The binder covers a surface of helices, strands and loops, where a cluster of aromatic side chains lies among polar and charged ones. This surface belongs to a pyridoxamine 5'-phosphate oxidase N-terminal domain-containing protein from Bacillota, and the binder is a nanobody. All structures and binding effects here come from computation, not from experiment.

Target sequence: MKEIIDFLNTNKFGSLATCDGNKPDTRPFEVAYISDEGFLFYVSSDTELSKQLKANPNICFCATDEKYDYVKLVGAISFSNKQEDKDKVLANSNFAKKVYSSCGTDKMEIFYLPHGECMLHHHMGDNIVKEGF

Starting nanobody: QVQLVESGGGVVQPGRSLRLSCAASGFTFFILMMGWYRQAPGKQRELVASIIDFLSLINYADSVKGRFTISRDNSKNTMYLQMNSLKPEDTAVYYCATDLPSPSGPKTYWGQGTQVTVSS

Co-folded model of the target and the binder:
Amino acid sequence: MKEIIDFLNTNKFGSLATCDGNKPDTRPFEVAYISDEGFLFYVSSDTELSKQLKANPNICFCATDEKYDYVKLVGAISFSNKQEDKDKVLANSNFAKKVYSSCGTDKMEIFYLPHGECMLHHHMGDNIVKEGF
Amino acid sequence: QVQLVESGGGVVQPGRSLRLSCAASGFTFFILMMGWYRQAPGKQRELVASIIDFLSLINYADSVKGRFTISRDNSKNTMYLQMNSLKPEDTAVYYCATDLPSPSGPKTYWGQGTQVTVSS
Repeated sequence: MKEIIDFLNTNKFGSLATCDGNKPDTRPFEVAYISDEGFLFYVSSDTELSKQLKANPNICFCATDEKYDYVKLVGAISFSNKQEDKDKVLANSNFAKKVYSSCGTDKMEIFYLPHGECMLHHHMGDNIVKEGF
Repeated sequence: QVQLVESGGGVVQPGRSLRLSCAASGFTFFILMMGWYRQAPGKQRELVASIIDFLSLINYADSVKGRFTISRDNSKNTMYLQMNSLKPEDTAVYYCATDLPSPSGPKTYWGQGTQVTVSS
């Protein structure tokens, strides 16, 4: 778990895969903050992504570094109602701060991955590290 | 290497229009954000308009809402800023910017700027 967290703290941007009915969908996305509650993300309300996540909470997030090592996170997300979680994301993601400083946070929604499977794959090294959380 | 080239600036009278263009090249990954910033003499650079695809957002500064429109031509990798009903307060150097992914987080690349002057 520590290695996966360290990887994501230096490689926060990857691809977030979601379900659009029975079709996959994906886009670039950021793990904005990592806490005891899990991996925190953000989305704007009333978007296609927000609707997909509310209809089916299952995701896969994949981030890759320059060495072609990568992390995957797999599981079901939950939405947060806490203003505290918006504040954490804004304090720990310069990109989220940049995006929402112009339009305010009224449409900002936080979702998080509290449980699931995570994996770290070393391209030039030994192993896949697989863990439940 | 990432290159951003602005064009379309000039000197115009109040109430007139200009269209800025930003041609972008040298990308090896997807674009997180594209935007226009401006800097008036003695002021800090400020965001004017931006497109953030993965959030399905287009943002405008309050001072330009309803007058300026940002758009993108994906086939030419070109971004535009249509500036209508120009005011003397819009006088500034306008910069194209793009945010790309990097290992240390998003990195912003800047054009060299194009001067817009609105005066009688």

Residues are numbered sequentially along each chain, not by an antibody scheme. Each step makes substitutions in the running best, which is at first the starting nanobody.

What do P103→F and P106→V do in the binder's CDR3 loop? P103 only grazes target T10, N11 and E66, while P106 rests on target F13 and F95.

Result: The pair is predicted to improve binding and is kept. F103 lies against target D65 and E66, and V106 retains both aromatic partners. The larger ring may cover more surface, or losing the prolines may free the loop.

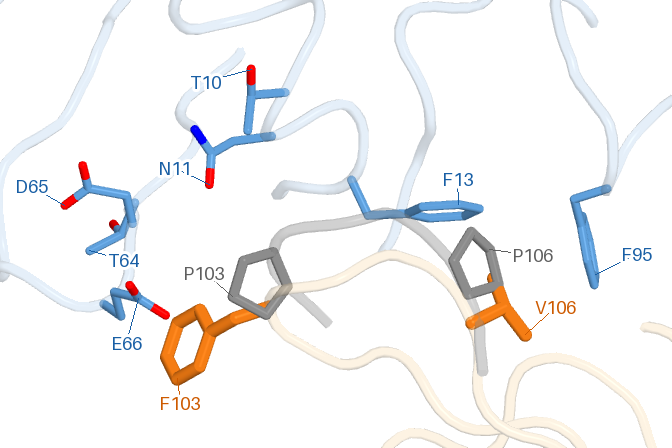
P103→F and P106→V near target F13, D65, E66 and F95, with old side chains gray, new ones orange and target residues blue. Each close-up shows one of several predicted models, with close polar atoms joined by dashes; the text counts only contacts that most of the models share.

What about G105→K, at a CDR3 position with no lasting target contact?

Result: This variant comes out ahead in the prediction and becomes the running best. K105 forms a salt bridge with target E66 and hydrogen bonds to target N11 and the T10 backbone. Binder L32, F103 and S104 also gain contacts. The long, positive side chain seems to anchor the loop on this polar patch.

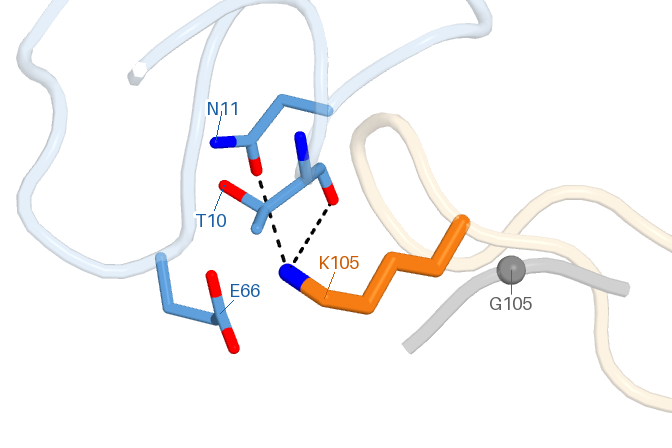
G105→K beside target T10, N11 and E66.

How do T28→L, F30→N and M33→E fare in CDR1? T28 has no steady partner, F30 touches target P28, and M33 lies against target F95 and K98.

Result: The variant is a far poorer predicted binder and is dropped. Neither L28 nor N30 holds a contact, while E33 adds a salt bridge to target K98. That bridge may not repay the cost of burying a charge beside target F95, though no substitution is isolated.

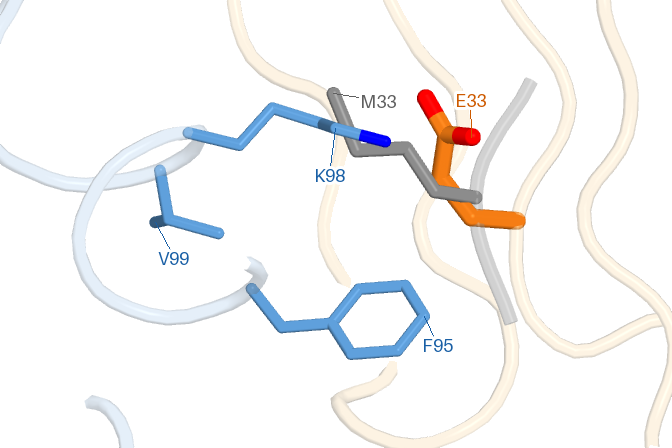
M33→E with target F95, K98 and V99.

What follows from S56→G, F103→M and V106→I? S56, in CDR2, brushes target T47. F103 now spans target T64, D65, E66 and Y68, and V106 meets target F13 and F95.

Result: Together they are predicted to diminish binding sharply and are discarded. G56 and I106 keep the same partners, but M103 reaches only target E66, and binder S104 loses its hold on target F13. A flexible chain may be a poor replacement for the broad ring.

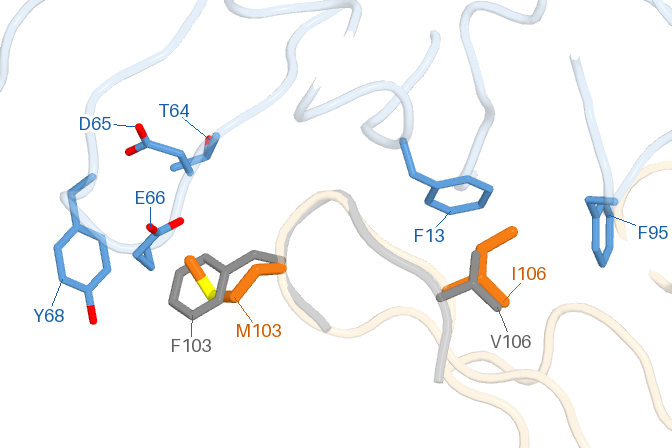
F103→M and V106→I among target F13, T64, D65, E66, Y68 and F95.

And F30→Y, D99→S and S104→K? F30 touches target P28. In CDR3, D99 lies against target F95 and pairs with the charge of K98, while S104 sits against target N11 and F13 and hydrogen bonds to the backbone of K12, F13 and T64.

Result: The variant scores far below the running best and is set aside. It cannot be placed reliably on the target, so contacts offer no explanation.

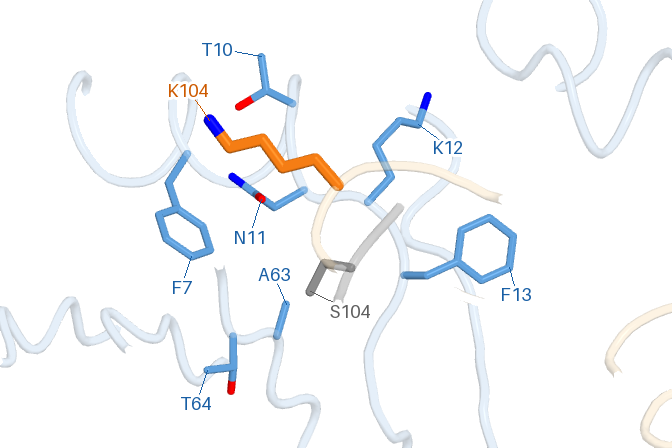
S104→K, laid onto the earlier design's pose, near target N11, K12, F13 and T64.

What happens with D99→A and S104→A, which trim the acid paired with target K98 and the hydroxyl beside the target backbone?

Result: They are predicted to impair binding greatly, and neither is kept. A99 loses its contacts. A104 still bonds backbone to backbone with the target, but binder K105 loses its hydrogen bond to target N11. The missing salt bridge, the missing hydroxyl or both could be responsible.

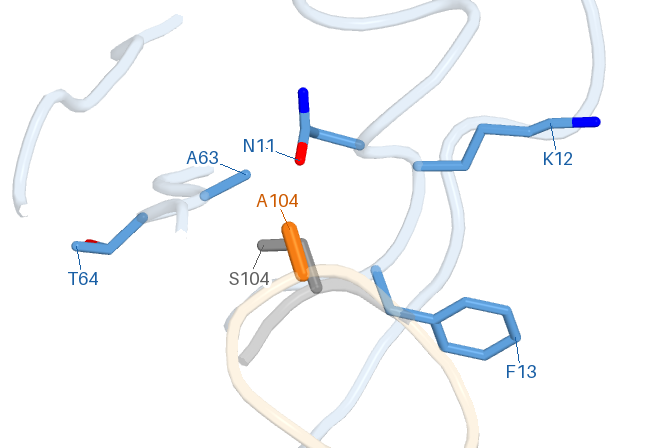
S104→A beside target N11, K12, F13 and T64.

How does S56→N fare alongside S104→L? S56 skims target T47, and S104 lies along target N11, K12 and F13.

Result: This pair comes out far behind in the prediction and is dropped. No dependable bound structure emerges. Leucine might crowd the close approach of the two backbones, but that is conjecture.

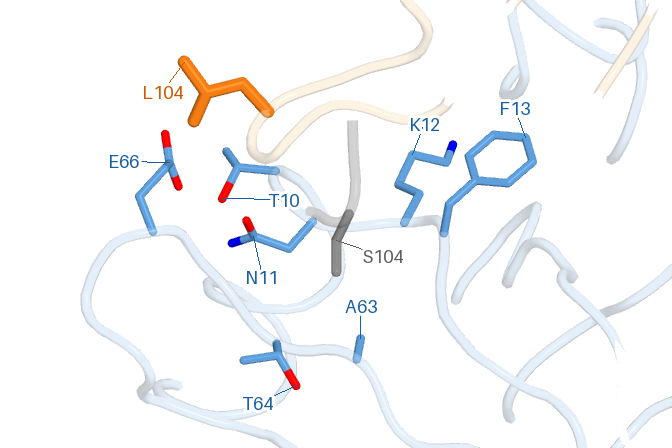
S104→L, laid onto the earlier design's pose, near target N11, K12, F13 and T64.

What comes of M33→S, F103→Q and V106→I? M33 contacts target F95 and K98, F103 covers the patch around target E66, and V106 touches target F13 and F95.

Result: The variant is a poorer predicted binder, so the running best stands. S33 and I106 each touch only target F95, and Q103 trades the ring's broad contact for a hydrogen bond to target E66. Reduced packing is a plausible cause.

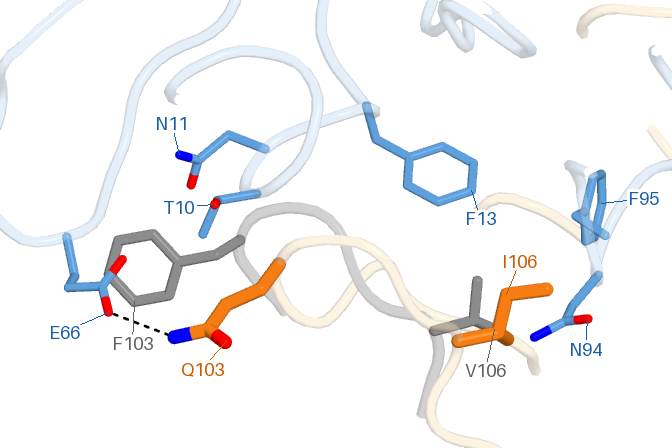
F103→Q and V106→I near target F13, E66 and F95, with the old binder laid onto the new pose.

What if L32→N accompanies F103→M? L32, in CDR1, nestles among target F13, P28 and F95, and F103 rests on target T64, D65, E66 and Y68.

Result: The pair scores far below the running best and is discarded. Its placement is too uncertain to read contacts from. A polar amide would seem ill suited to the nonpolar surroundings of L32, but the ring at 103 is lost as well.

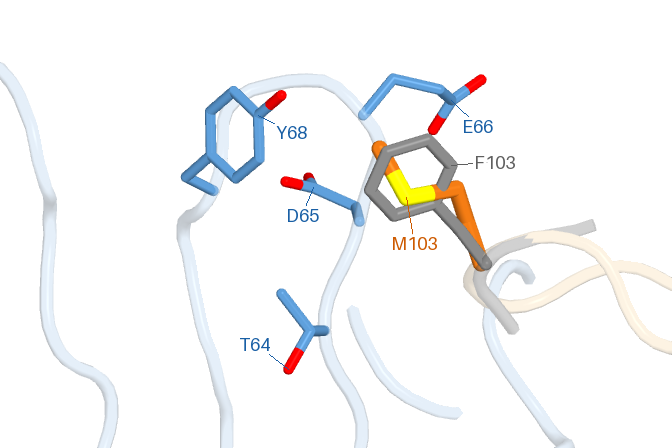
F103→M, laid onto the earlier design's pose, with target T64, D65, E66 and Y68.

What do F30→N, M33→E and D99→E do together? F30 meets target P28, while M33 and D99 both engage target F95 and K98.

Result: They are predicted to impair binding severely and are not kept. N30 has no steady partner, and both glutamates form salt bridges with target K98. Binder L55 and N59 lose hydrogen bonds to target S44 and V99, respectively. Again, extra charge beside target F95 may cost more than it returns.

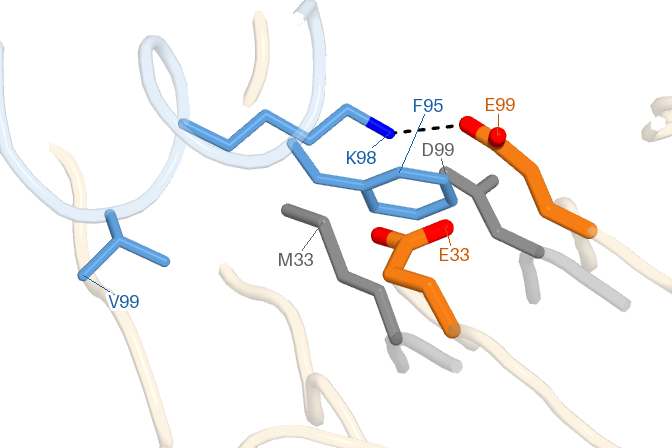
M33→E and D99→E with target F95, K98 and V99.

How about F30→N with S56→E? F30 leans on target P28, and S56 just reaches target T47.

Result: The pair is predicted to boost binding and is carried forward. N30 only grazes target P28, but E56 lies against target T47 and hydrogen bonds to the E48 backbone. Backbone amides at the start of a helix often welcome an acid, which may explain the gain. Since N30 is tolerated here, M33→E becomes the likelier culprit in the earlier steps containing both.

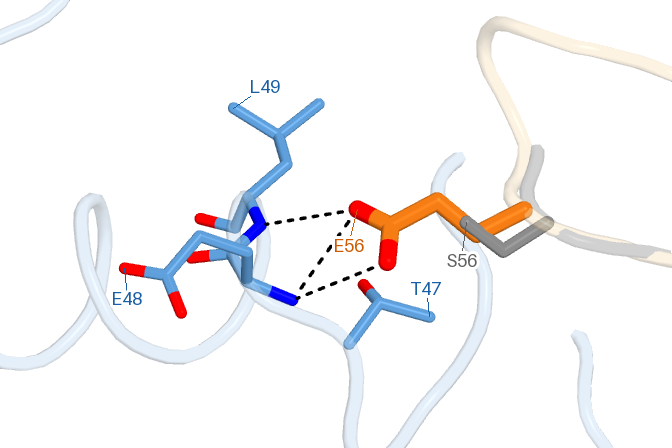
S56→E beside target T47, E48 and L49.

What is the effect of F54→Q, L55→K and F103→Y? In CDR2, F54 sits among target F13, P28, F29, Y42 and F95, while L55 touches target Y42, V43 and V99 and bonds through its backbone to S44. F103 covers the patch around target E66.

Result: The variant comes out far behind in the prediction and is dropped. It has no trustworthy bound structure. Polar side chains in the aromatic cluster are a likely problem, and the tyrosine cannot be judged separately.

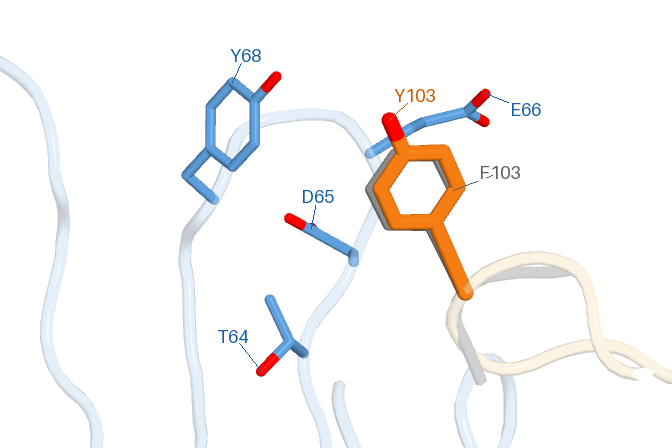
F103→Y with target T64, D65, E66 and Y68.

And N30→G with F54→V? N30 lightly touches target P28, and F54 occupies the target's aromatic cluster.

Result: This is a much poorer predicted binder and is set aside. G30 holds no contact, V54 reaches only target R27 and F29, and binder L32 loses target F13 and P28. Valine is nonpolar but probably too small to replace the ring.

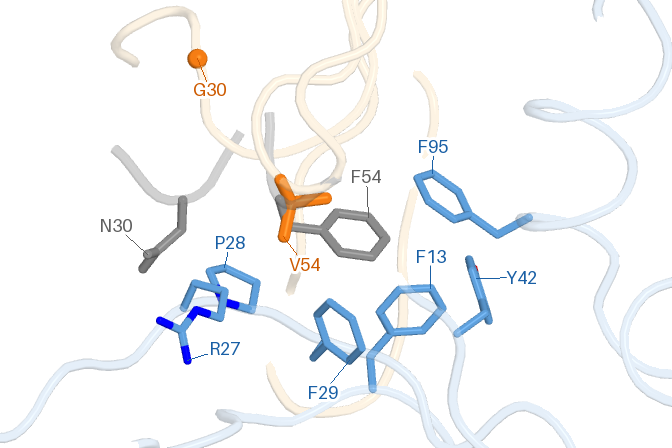
F54→V and N30→G near target F13, R27, P28, F29, Y42 and F95.

What does K105→N do alone? In the running best, K105 hydrogen bonds to target N11 and the T10 backbone.

Result: It is predicted to diminish binding, so lysine stays. N105 merely brushes target T10 and F13, apparently too short to make the same bonds.

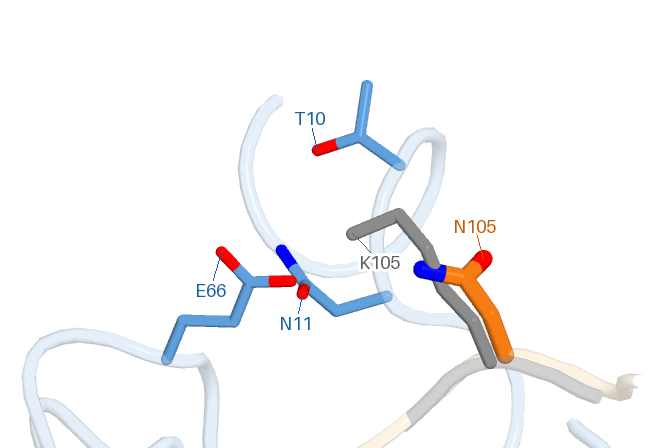
K105→N beside target T10, N11 and E66.

How do I52→V, P101→L and K107→Y fare? I52, in CDR2, touches target V99, while P101 and K107, in CDR3, have no steady partners.

Result: The variant scores above the running best and replaces it. V52 meets target F95 and V99, L101 reaches target F13, and Y107 holds no contact. Added nonpolar packing may outweigh the hydrogen bonds lost by binder S104 and K105, though the credit cannot be divided.

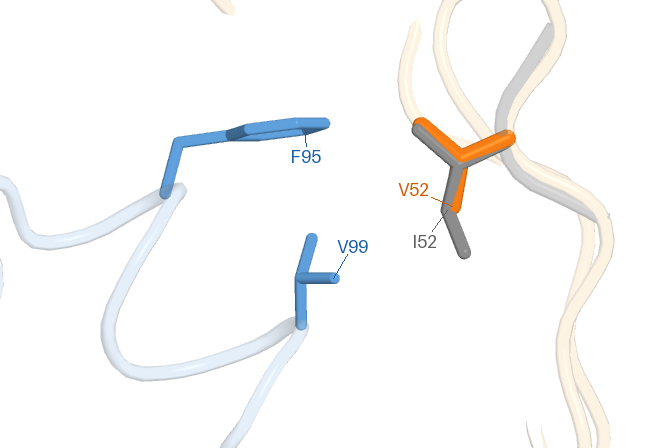
I52→V with target F95 and V99.

The overall best carries F30→N, I52→V, S56→E, P101→L, P103→F, G105→K, P106→V and K107→Y. It is a far better predicted binder than the start, and its interface is modelled with confidence.

Final nanobody: QVQLVESGGGVVQPGRSLRLSCAASGFTFNILMMGWYRQAPGKQRELVASIVDFLELINYADSVKGRFTISRDNSKNTMYLQMNSLKPEDTAVYYCATDLLSFSKVYTYWGQGTQVTVSS

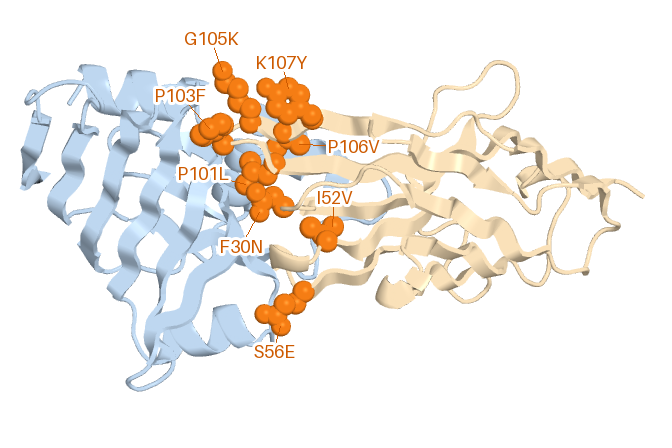
The final complex, with the target pale blue, the binder pale orange and side chains that differ from the start as orange spheres.

What does this target want from a binder? The predictions favor nonpolar cover for the surface around target F13, Y42, F95 and V99: a large ring at binder position 54, supported by binder L32, M33, V52, L55, L101 and V106. They also favor a phenyl ring at binder 103 and a small serine at 104, close to the target backbone. Around this core, they favor binder D99 paired with target K98, binder E56 at the backbone of target E48 and L49, and a long, positive binder K105 near target N11 and E66. They argue against shrinking binder 54 or 105, removing the ring at 103, adding bulk at 104, or placing polar side chains at 32, 33, 54 or 55, although only position 105 is tested on its own.